# A nanobody against UPF0102 protein FD188_1678

A surface that mixes oily side chains with charged ones poses a chemical problem: covering the oily parts releases water favorably, but burying a nearby charge is costly unless it finds a partner. Such a surface, built from strands, helices and loops, is the site considered here on UPF0102 protein FD188_1678 from Ignavibacteria bacterium. All structures and binding verdicts below come from computation, not experiment.

The target, possibly one domain of the protein: MSEAKNKRAKGKEGEDIARKFLEKLGYAIIEENYQFGHGEIDLIADDNGEIVFVEVKTRKSLEYGDPETAITKKKIAQIKKVAAAYLVNNNITEQTCRIDAIAILLQNERTPLINHYYNVG

The starting nanobody: EVQLVESGGGLVQAGGSLGLSCSASGLIFEIIFMGWYRQAPGKQREFVARIFSDGDTTYADTVKGRFTISRDNAKNTVYLQMNSLKPEDTAVYYCSSLTKRFRKYWGQGTLVTVSS

Predicted starting complex, target first:
Amino acid sequence: MSEAKNKRAKGKEGEDIARKFLEKLGYAIIEENYQFGHGEIDLIADDNGEIVFVEVKTRKSLEYGDPETAITKKKIAQIKKVAAAYLVNNNITEQTCRIDAIAILLQNERTPLINHYYNVG
Amino acid sequence: EVQLVESGGGLVQAGGSLGLSCSASGLIFEIIFMGWYRQAPGKQREFVARIFSDGDTTYADTVKGRFTISRDNAKNTVYLQMNSLKPEDTAVYYCSSLTKRFRKYWGQGTLVTVSS
Repeated sequence: MSEAKNKRAKGKEGEDIARKFLEKLGYAIIEENYQFGHGEIDLIADDNGEIVFVEVKTRKSLEYGDPETAITKKKIAQIKKVAAAYLVNNNITEQTCRIDAIAILLQNERTPLINHYYNVG
Repeated sequence: EVQLVESGGGLVQAGGSLGLSCSASGLIFEIIFMGWYRQAPGKQREFVARIFSDGDTTYADTVKGRFTISRDNAKNTVYLQMNSLKPEDTAVYYCSSLTKRFRKYWGQGTLVTVSS
């Protein structure tokens, strides 16, 4: 099985976990894997009228320290560019928005660890 | 603009059932989803259920298996069937919608009281 297939399968599992987590918080999931040009946003959600652009990071182990430090200023800037396109394409002019990150640690035979980082941009 | 009008609230005994409805008018073709929230006295408004224009539904864990949301597209009306009601379900129930422009609209609310 290729590494690309394994990466895609892991990313989809993590995104499904993040989706369910956000739904339990009462968020409405509006878009999954929104793409514009060469960029993408993993999830776009409604939080009681606020637009939430969500980056999902999934890992099987803690190889690189604290997962929340993995969302860089460069990645936030990329998300902002795609988010701007989403807002224009949907004629959204007056709603507040934010960027959240969800870090997921997949654990063998145990419940995944989920960290939700509010408004990281 | 979207206008939302709820109906069906009232007093019901624990273990009983009650149906709510919400009629939408105005720019209904822009609606992405409609749903229900509730607010008990002194508490924050909480999500109950929603139904997307494609028929997908989502429920709060506290109501799964007891409440059913459904839609009649011809009438632009959303229904919430509430079964096995508990005193903790007592709240003002608000219909809500989200449009493609991320505009959120609310109804006036309808009171549901579940007595023990």

Numbering runs sequentially along each chain, rather than by an antibody scheme. Mutations are always in the binder, and target residues are labelled as such. Each step is made on, and compared with, the best design so far, called the current lead.

## The three CDR loops

Step 1 combines F33L in CDR1, F52I and T58M in CDR2, and F102R in CDR3. The starting design has no reliable predicted placement on the target, so the old residues have no assignable contacts. The predicted effect on binding is detrimental. The variant has no reliable placement either, leaving no contacts to explain the decline, and the starting design remains the current lead.

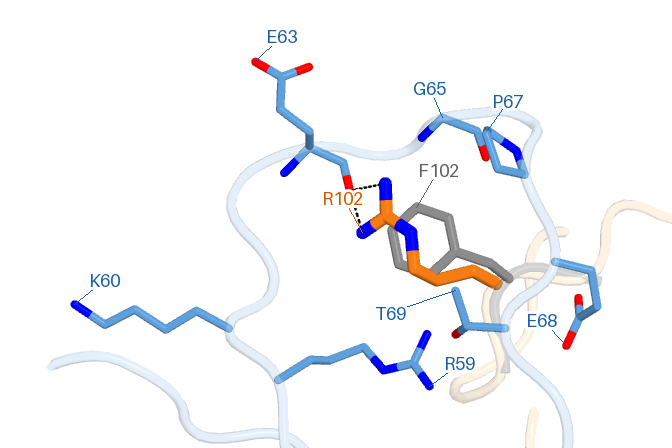
F102R near target R59, E63 and E68, with the old binder overlaid on the new pose; the old side chain is gray, the new one orange and target residues blue. Dashes in these pictures mark polar contacts in a single prediction; the description keeps to bonds found in a majority of the models.

Step 2 makes L98A and F102T, shrinking two CDR3 side chains whose partners are likewise unknown. Predicted affinity diminishes relative to the current lead. The binding geometry stays uncertain, so the structure offers no explanation, and both mutations are dropped.

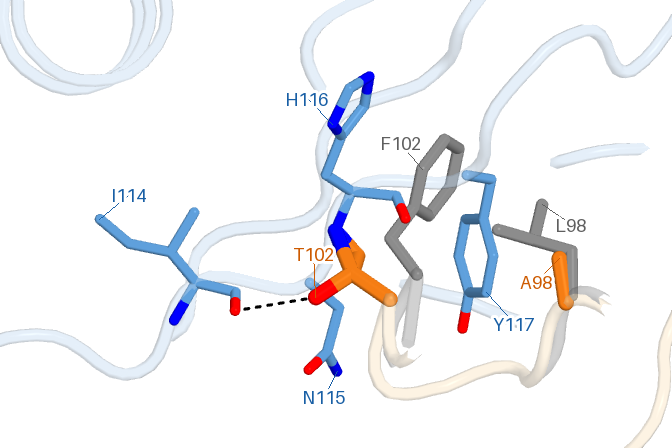
F102T and L98A with target I114, N115, H116 and Y117, the old binder overlaid on the new pose.

Step 3 pairs F33Y in CDR1 with T58I in CDR2, again at positions with no established contacts. The pair is a large predicted gain for binding and becomes the current lead. A well-defined complex now appears. Y33 rests on target A28 and I30 and hydrogen-bonds to target D46, while I58 only grazes target E23.

Tyrosine suits this spot chemically: its ring covers nonpolar strand residues, and its hydroxyl, which phenylalanine lacks, can satisfy the neighboring carboxylate. That makes F33Y a plausible contributor, but the two mutations arrive together and neither can take the credit alone.

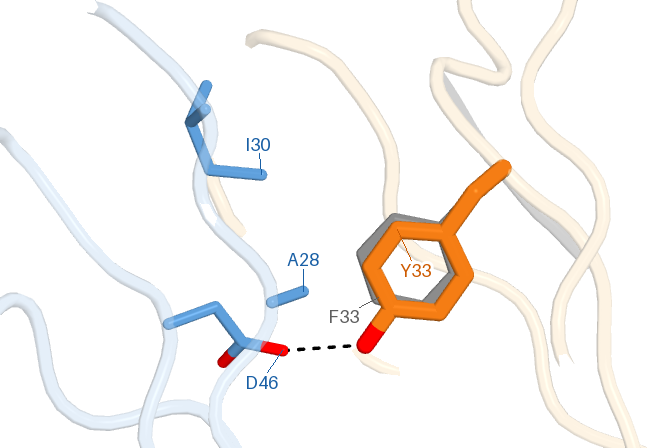
F33Y with target A28, I30 and D46.

## CDR3 and its neighbors

Step 4 makes F52M, R101Y, F102Y and R103F. In the current lead, F52 lightly touches target A28, I29 and I30, and R101 brushes target N90, N91, I92 and Q95. F102 nestles among target I30, A45, D46, I51, Y86, I92 and Q95, while R103 forms a salt bridge with target E94.

The predicted effect on binding is strongly detrimental, and the set is discarded. The complex loses its defined geometry. An added hydroxyl may fit poorly in the enclosed space around F102, though the other mutations could also be responsible.

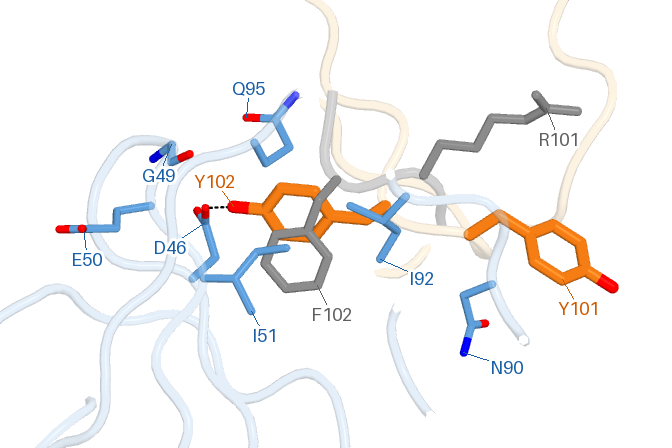
F102Y and R101Y with target D46, I51, N90, I92 and Q95.

Step 5 makes R101S and K104Y. R101 has only the glancing contacts just described, whereas K104 forms a salt bridge with target D46 and lies against target N48. Predicted affinity falls far below that of the current lead, which stays in place. No dependable pose remains. Tyrosine cannot replace lysine's charge beside the aspartate, a reasonable explanation that cannot be separated from the shortening of R101.

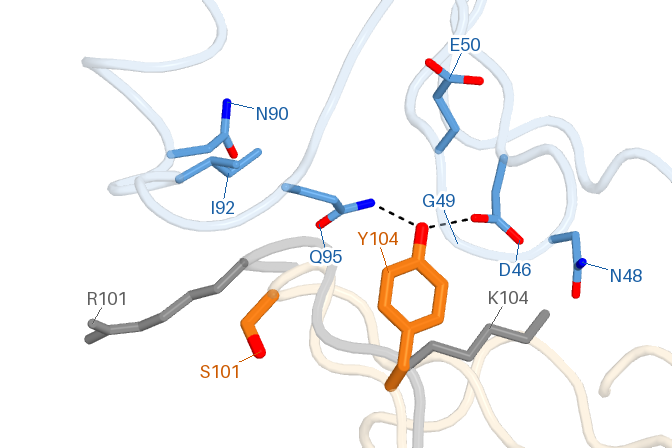
K104Y and R101S with target D46, N48, N90 and Q95.

Step 6 combines Y33Q, L98Y, F102M and R103K. Y33, L98 and F102 all touch target I30 and D46, and R103 pairs with target E94. The combination is a large predicted loss for binding and is not kept. The nanobody no longer has a clear placement. Three side chains that converge on one patch change shape at once, which probably disrupts their joint fit.

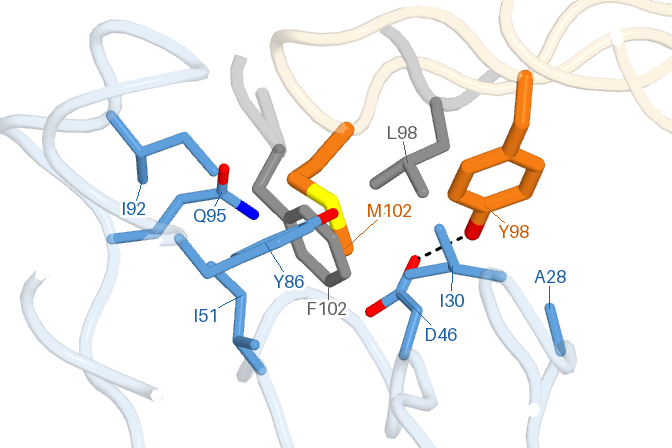
F102M and L98Y with target I30, D46, I51, Y86 and I92.

## The CDR2 and CDR1 flanks

Step 7 is D56K, a charge reversal at a CDR2 residue with no persistent target contact. The predicted effect on binding is favorable, and the mutation enters the current lead. K56 forms a salt bridge with target E23 on a helix, although it also sits near the like-charged target R19. Elsewhere, I58 now packs against target E23, and R101 hydrogen-bonds to the backbone of target N91.

The new attraction appears to outweigh any repulsion from the arginine. A residue that touches nothing can still be within reach of a partner, given a longer side chain and the complementary charge.

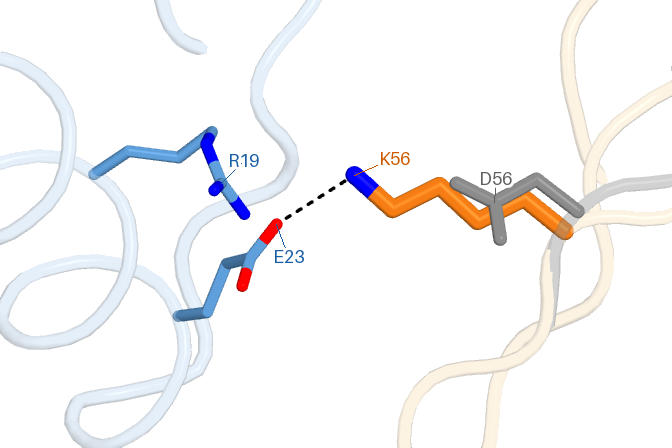
D56K with target R19 and E23.

Step 8 is F29S, at a CDR1 position that also lacks a lasting contact. Predicted affinity is retained at about the same level, so the current lead keeps F29. The serine finds no partner either, which probably explains why the ring can go. The packing of I58 on target E23 and the hydrogen bond from R101 to target N91 both disappear, suggesting that these contacts contribute little.

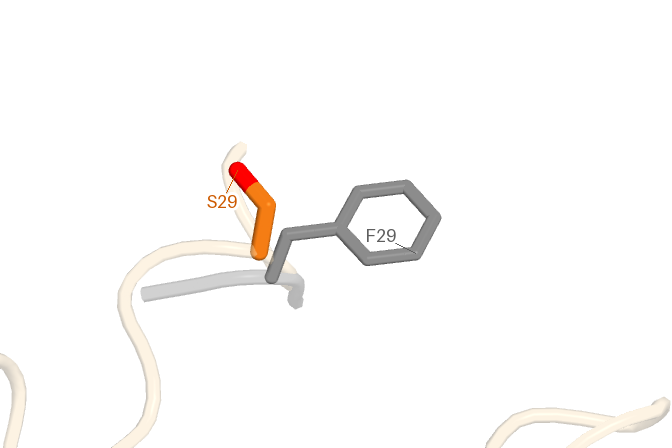
F29S, with no target residue close enough to be drawn.

## Around target I30 and D46

Step 9 is F102I alone. The phenylalanine is surrounded by target I30, D46, I51, Y86, I92 and Q95. The mutation is a large predicted loss for binding and is set aside. The variant has no trustworthy pose. Since isoleucine is also hydrophobic, oiliness is evidently not enough: a shorter side chain that branches near the backbone probably cannot fill the space as a flat ring does.

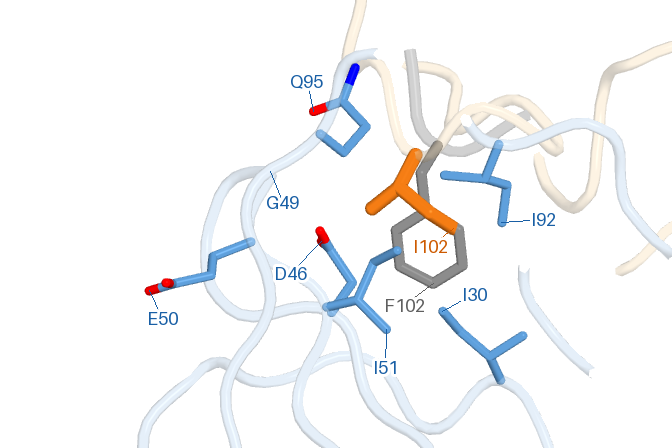
F102I with target I30, D46, I51, I92 and Q95.

Step 10 makes I32F, F102Y, R103T and K104R. I32 in CDR1 leans on target I30, F102 occupies its pocket, and R103 and K104 form salt bridges with target E94 and D46, respectively. The predicted effect on binding is strongly detrimental, so none is carried forward. The placement again becomes uncertain. Three positions gain bulk around target I30 and D46, so crowding is possible, but no single mutation can be blamed.

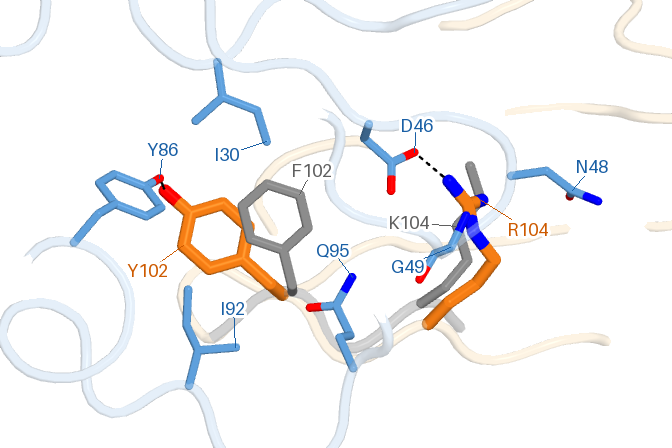
F102Y and K104R with target I30, D46, N48, Y86 and I92.

Step 11 is L98W, replacing a leucine that packs against target I30 and D46. Predicted affinity drops sharply, and the current lead keeps L98. No well-defined complex forms in the model. Leucine shares these target residues with Y33 and F102, and the much larger, rigid indole probably cannot fit alongside them.

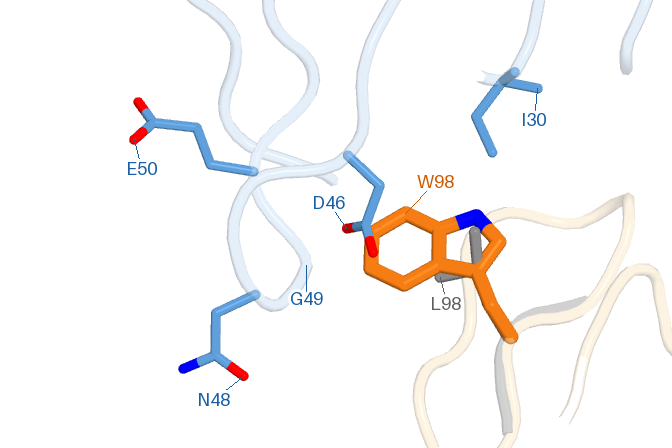
L98W with target I30, D46 and N48, the variant overlaid on the earlier design's pose.

Step 12 pairs R101Q with F102N. R101 hydrogen-bonds to the backbone of target N91, and F102 sits in the pocket lined by target I30, I51, Y86 and I92. The pair is a large predicted loss for binding and is dropped. There is no reliable pose to inspect. A small polar amide seems a poor substitute for the ring in these largely nonpolar surroundings, although R101Q may contribute too.

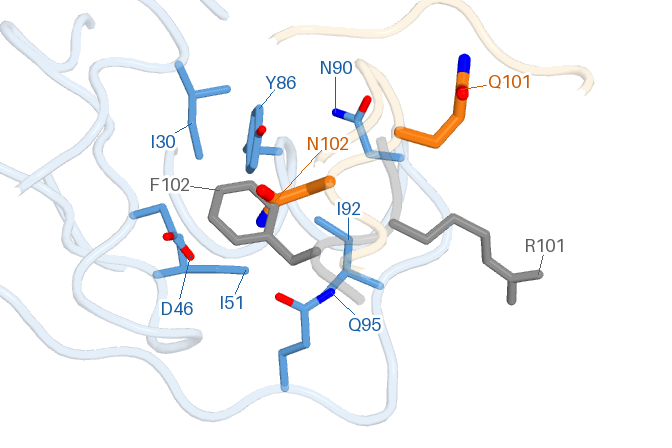
F102N and R101Q with target I30, I51, Y86, N90 and I92.

Step 13 makes Y33G, R101Y, F102I and R103Y. The old residues supply the tyrosine's contacts with target A28, I30 and D46, the hydrogen bond to target N91, the pocket packing and the salt bridge to target E94. The predicted effect on binding is strongly detrimental, leaving the current lead unchanged. The defined pose is lost. F102I did this on its own in step 9, so the result says little about the other three mutations.

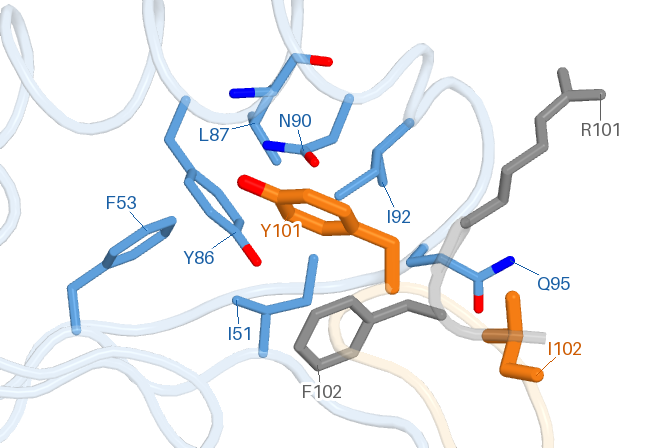
F102I and R101Y with target I51, Y86, N90 and I92, the variant overlaid on the earlier design's pose.

Step 14 makes Y33D and F52Y. Y33 covers target A28 and I30 and hydrogen-bonds to target D46, while F52 skims target A28 through I30. Predicted affinity is greatly diminished, and the pair is discarded. The binder cannot be placed with confidence. Aspartate would remove the ring and bring a negative charge toward target D46, a likely penalty, though F52Y is not tested separately.

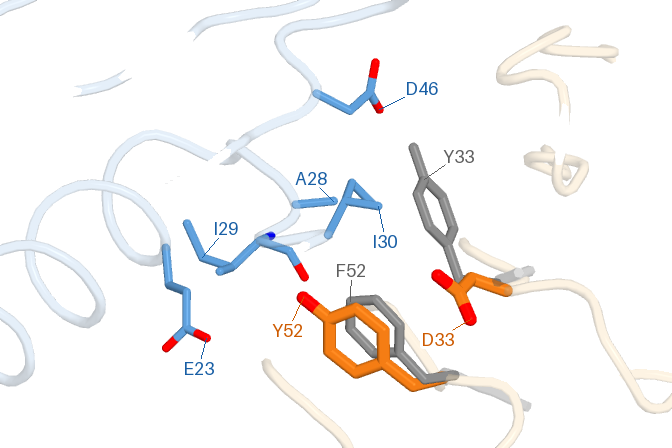
Y33D and F52Y with target A28, I29, I30 and D46, the variant overlaid on the earlier design's pose.

## The rim and the pocket

Step 15 combines E30S and M34I in CDR1, T57I in CDR2 and R103L in CDR3. The first three positions have no consistent target contact, and R103 forms its salt bridge with target E94. The set is a predicted gain for binding, and all four mutations join the current lead.

S30, I34 and I57 still make no steady contact. L103 gives up the salt bridge and merely brushes target Q95, while R101 now packs against target N91. These contacts do not readily explain the gain, and no mutation is isolated. The salt bridge is dispensable in this combination, perhaps because ion pairs at an interface's edge compete with water.

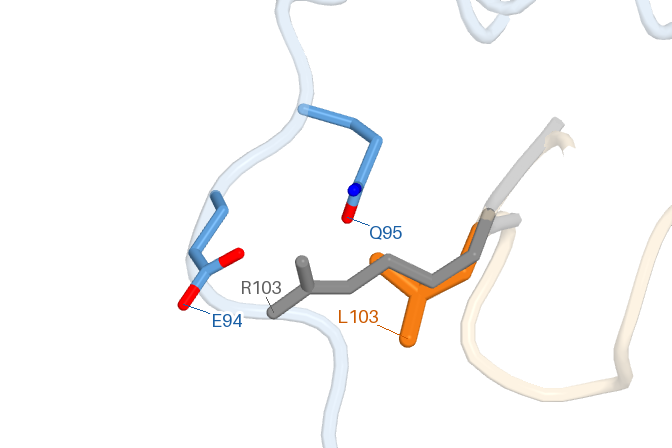
R103L with target E94 and Q95.

Step 16 is F102H, replacing the ring that touches target I30, A45, D46, I51, Y86, I92 and Q95. The predicted effect on binding is roughly neutral, so the current lead keeps F102. Histidine still packs against target I30, I51, Y86 and I92 and adds a hydrogen bond to target Y86, but no longer packs on target A45, D46 or Q95. Its flat ring probably preserves the essential fit that isoleucine could not, with the hydrogen bond perhaps offsetting the reduced packing.

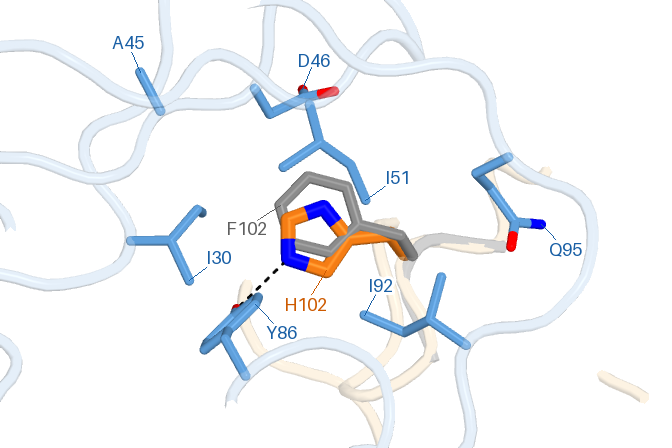
F102H with target I30, A45, D46, I51, Y86, I92 and Q95.

## The whole interface

The best design overall comes from step 15 and carries E30S, F33Y, M34I, D56K, T57I, T58I and R103L. It is predicted to bind far better than the starting nanobody, with a confidently modelled interface.

Its sequence: EVQLVESGGGLVQAGGSLGLSCSASGLIFSIIYIGWYRQAPGKQREFVARIFSDGKIIYADTVKGRFTISRDNAKNTVYLQMNSLKPEDTAVYYCSSLTKRFLKYWGQGTLVTVSS

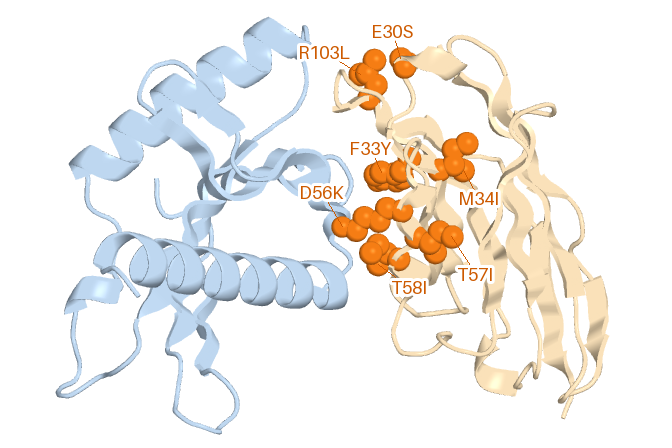
The final complex, with the target pale blue, the binder pale orange and side chains that differ from the start as orange spheres.

The predictions favor a binder that covers target I30 while giving the neighboring target D46 polar partners. Binder I32, Y33, L98 and F102 supply the cover, and Y33 and K104 supply a hydrogen bond and a salt bridge to the aspartate. Position 102 favors a compact aromatic ring, phenylalanine or histidine, and position 98 favors the moderate bulk of leucine. The case for tyrosine at 33 and lysine at 104 rests on their contacts and on combined mutations, so it is less certain.

Toward the edge, the predictions favor lysine at 56 facing target E23, with I58 packed alongside. R101 meets target N91, framework F47 rests on target G26, and R50 packs on target A28 while hydrogen-bonding to the backbone of target G26 and Y27; these last two binder residues are never varied. Position 29 tolerates serine, and position 103 need not be charged.

The clearest things to avoid are isoleucine at 102 and tryptophan at 98. With less certainty, the predictions also argue against other non-aromatic residues or tyrosine at 102, removing the ring at 33, and leaving target D46 without its partners.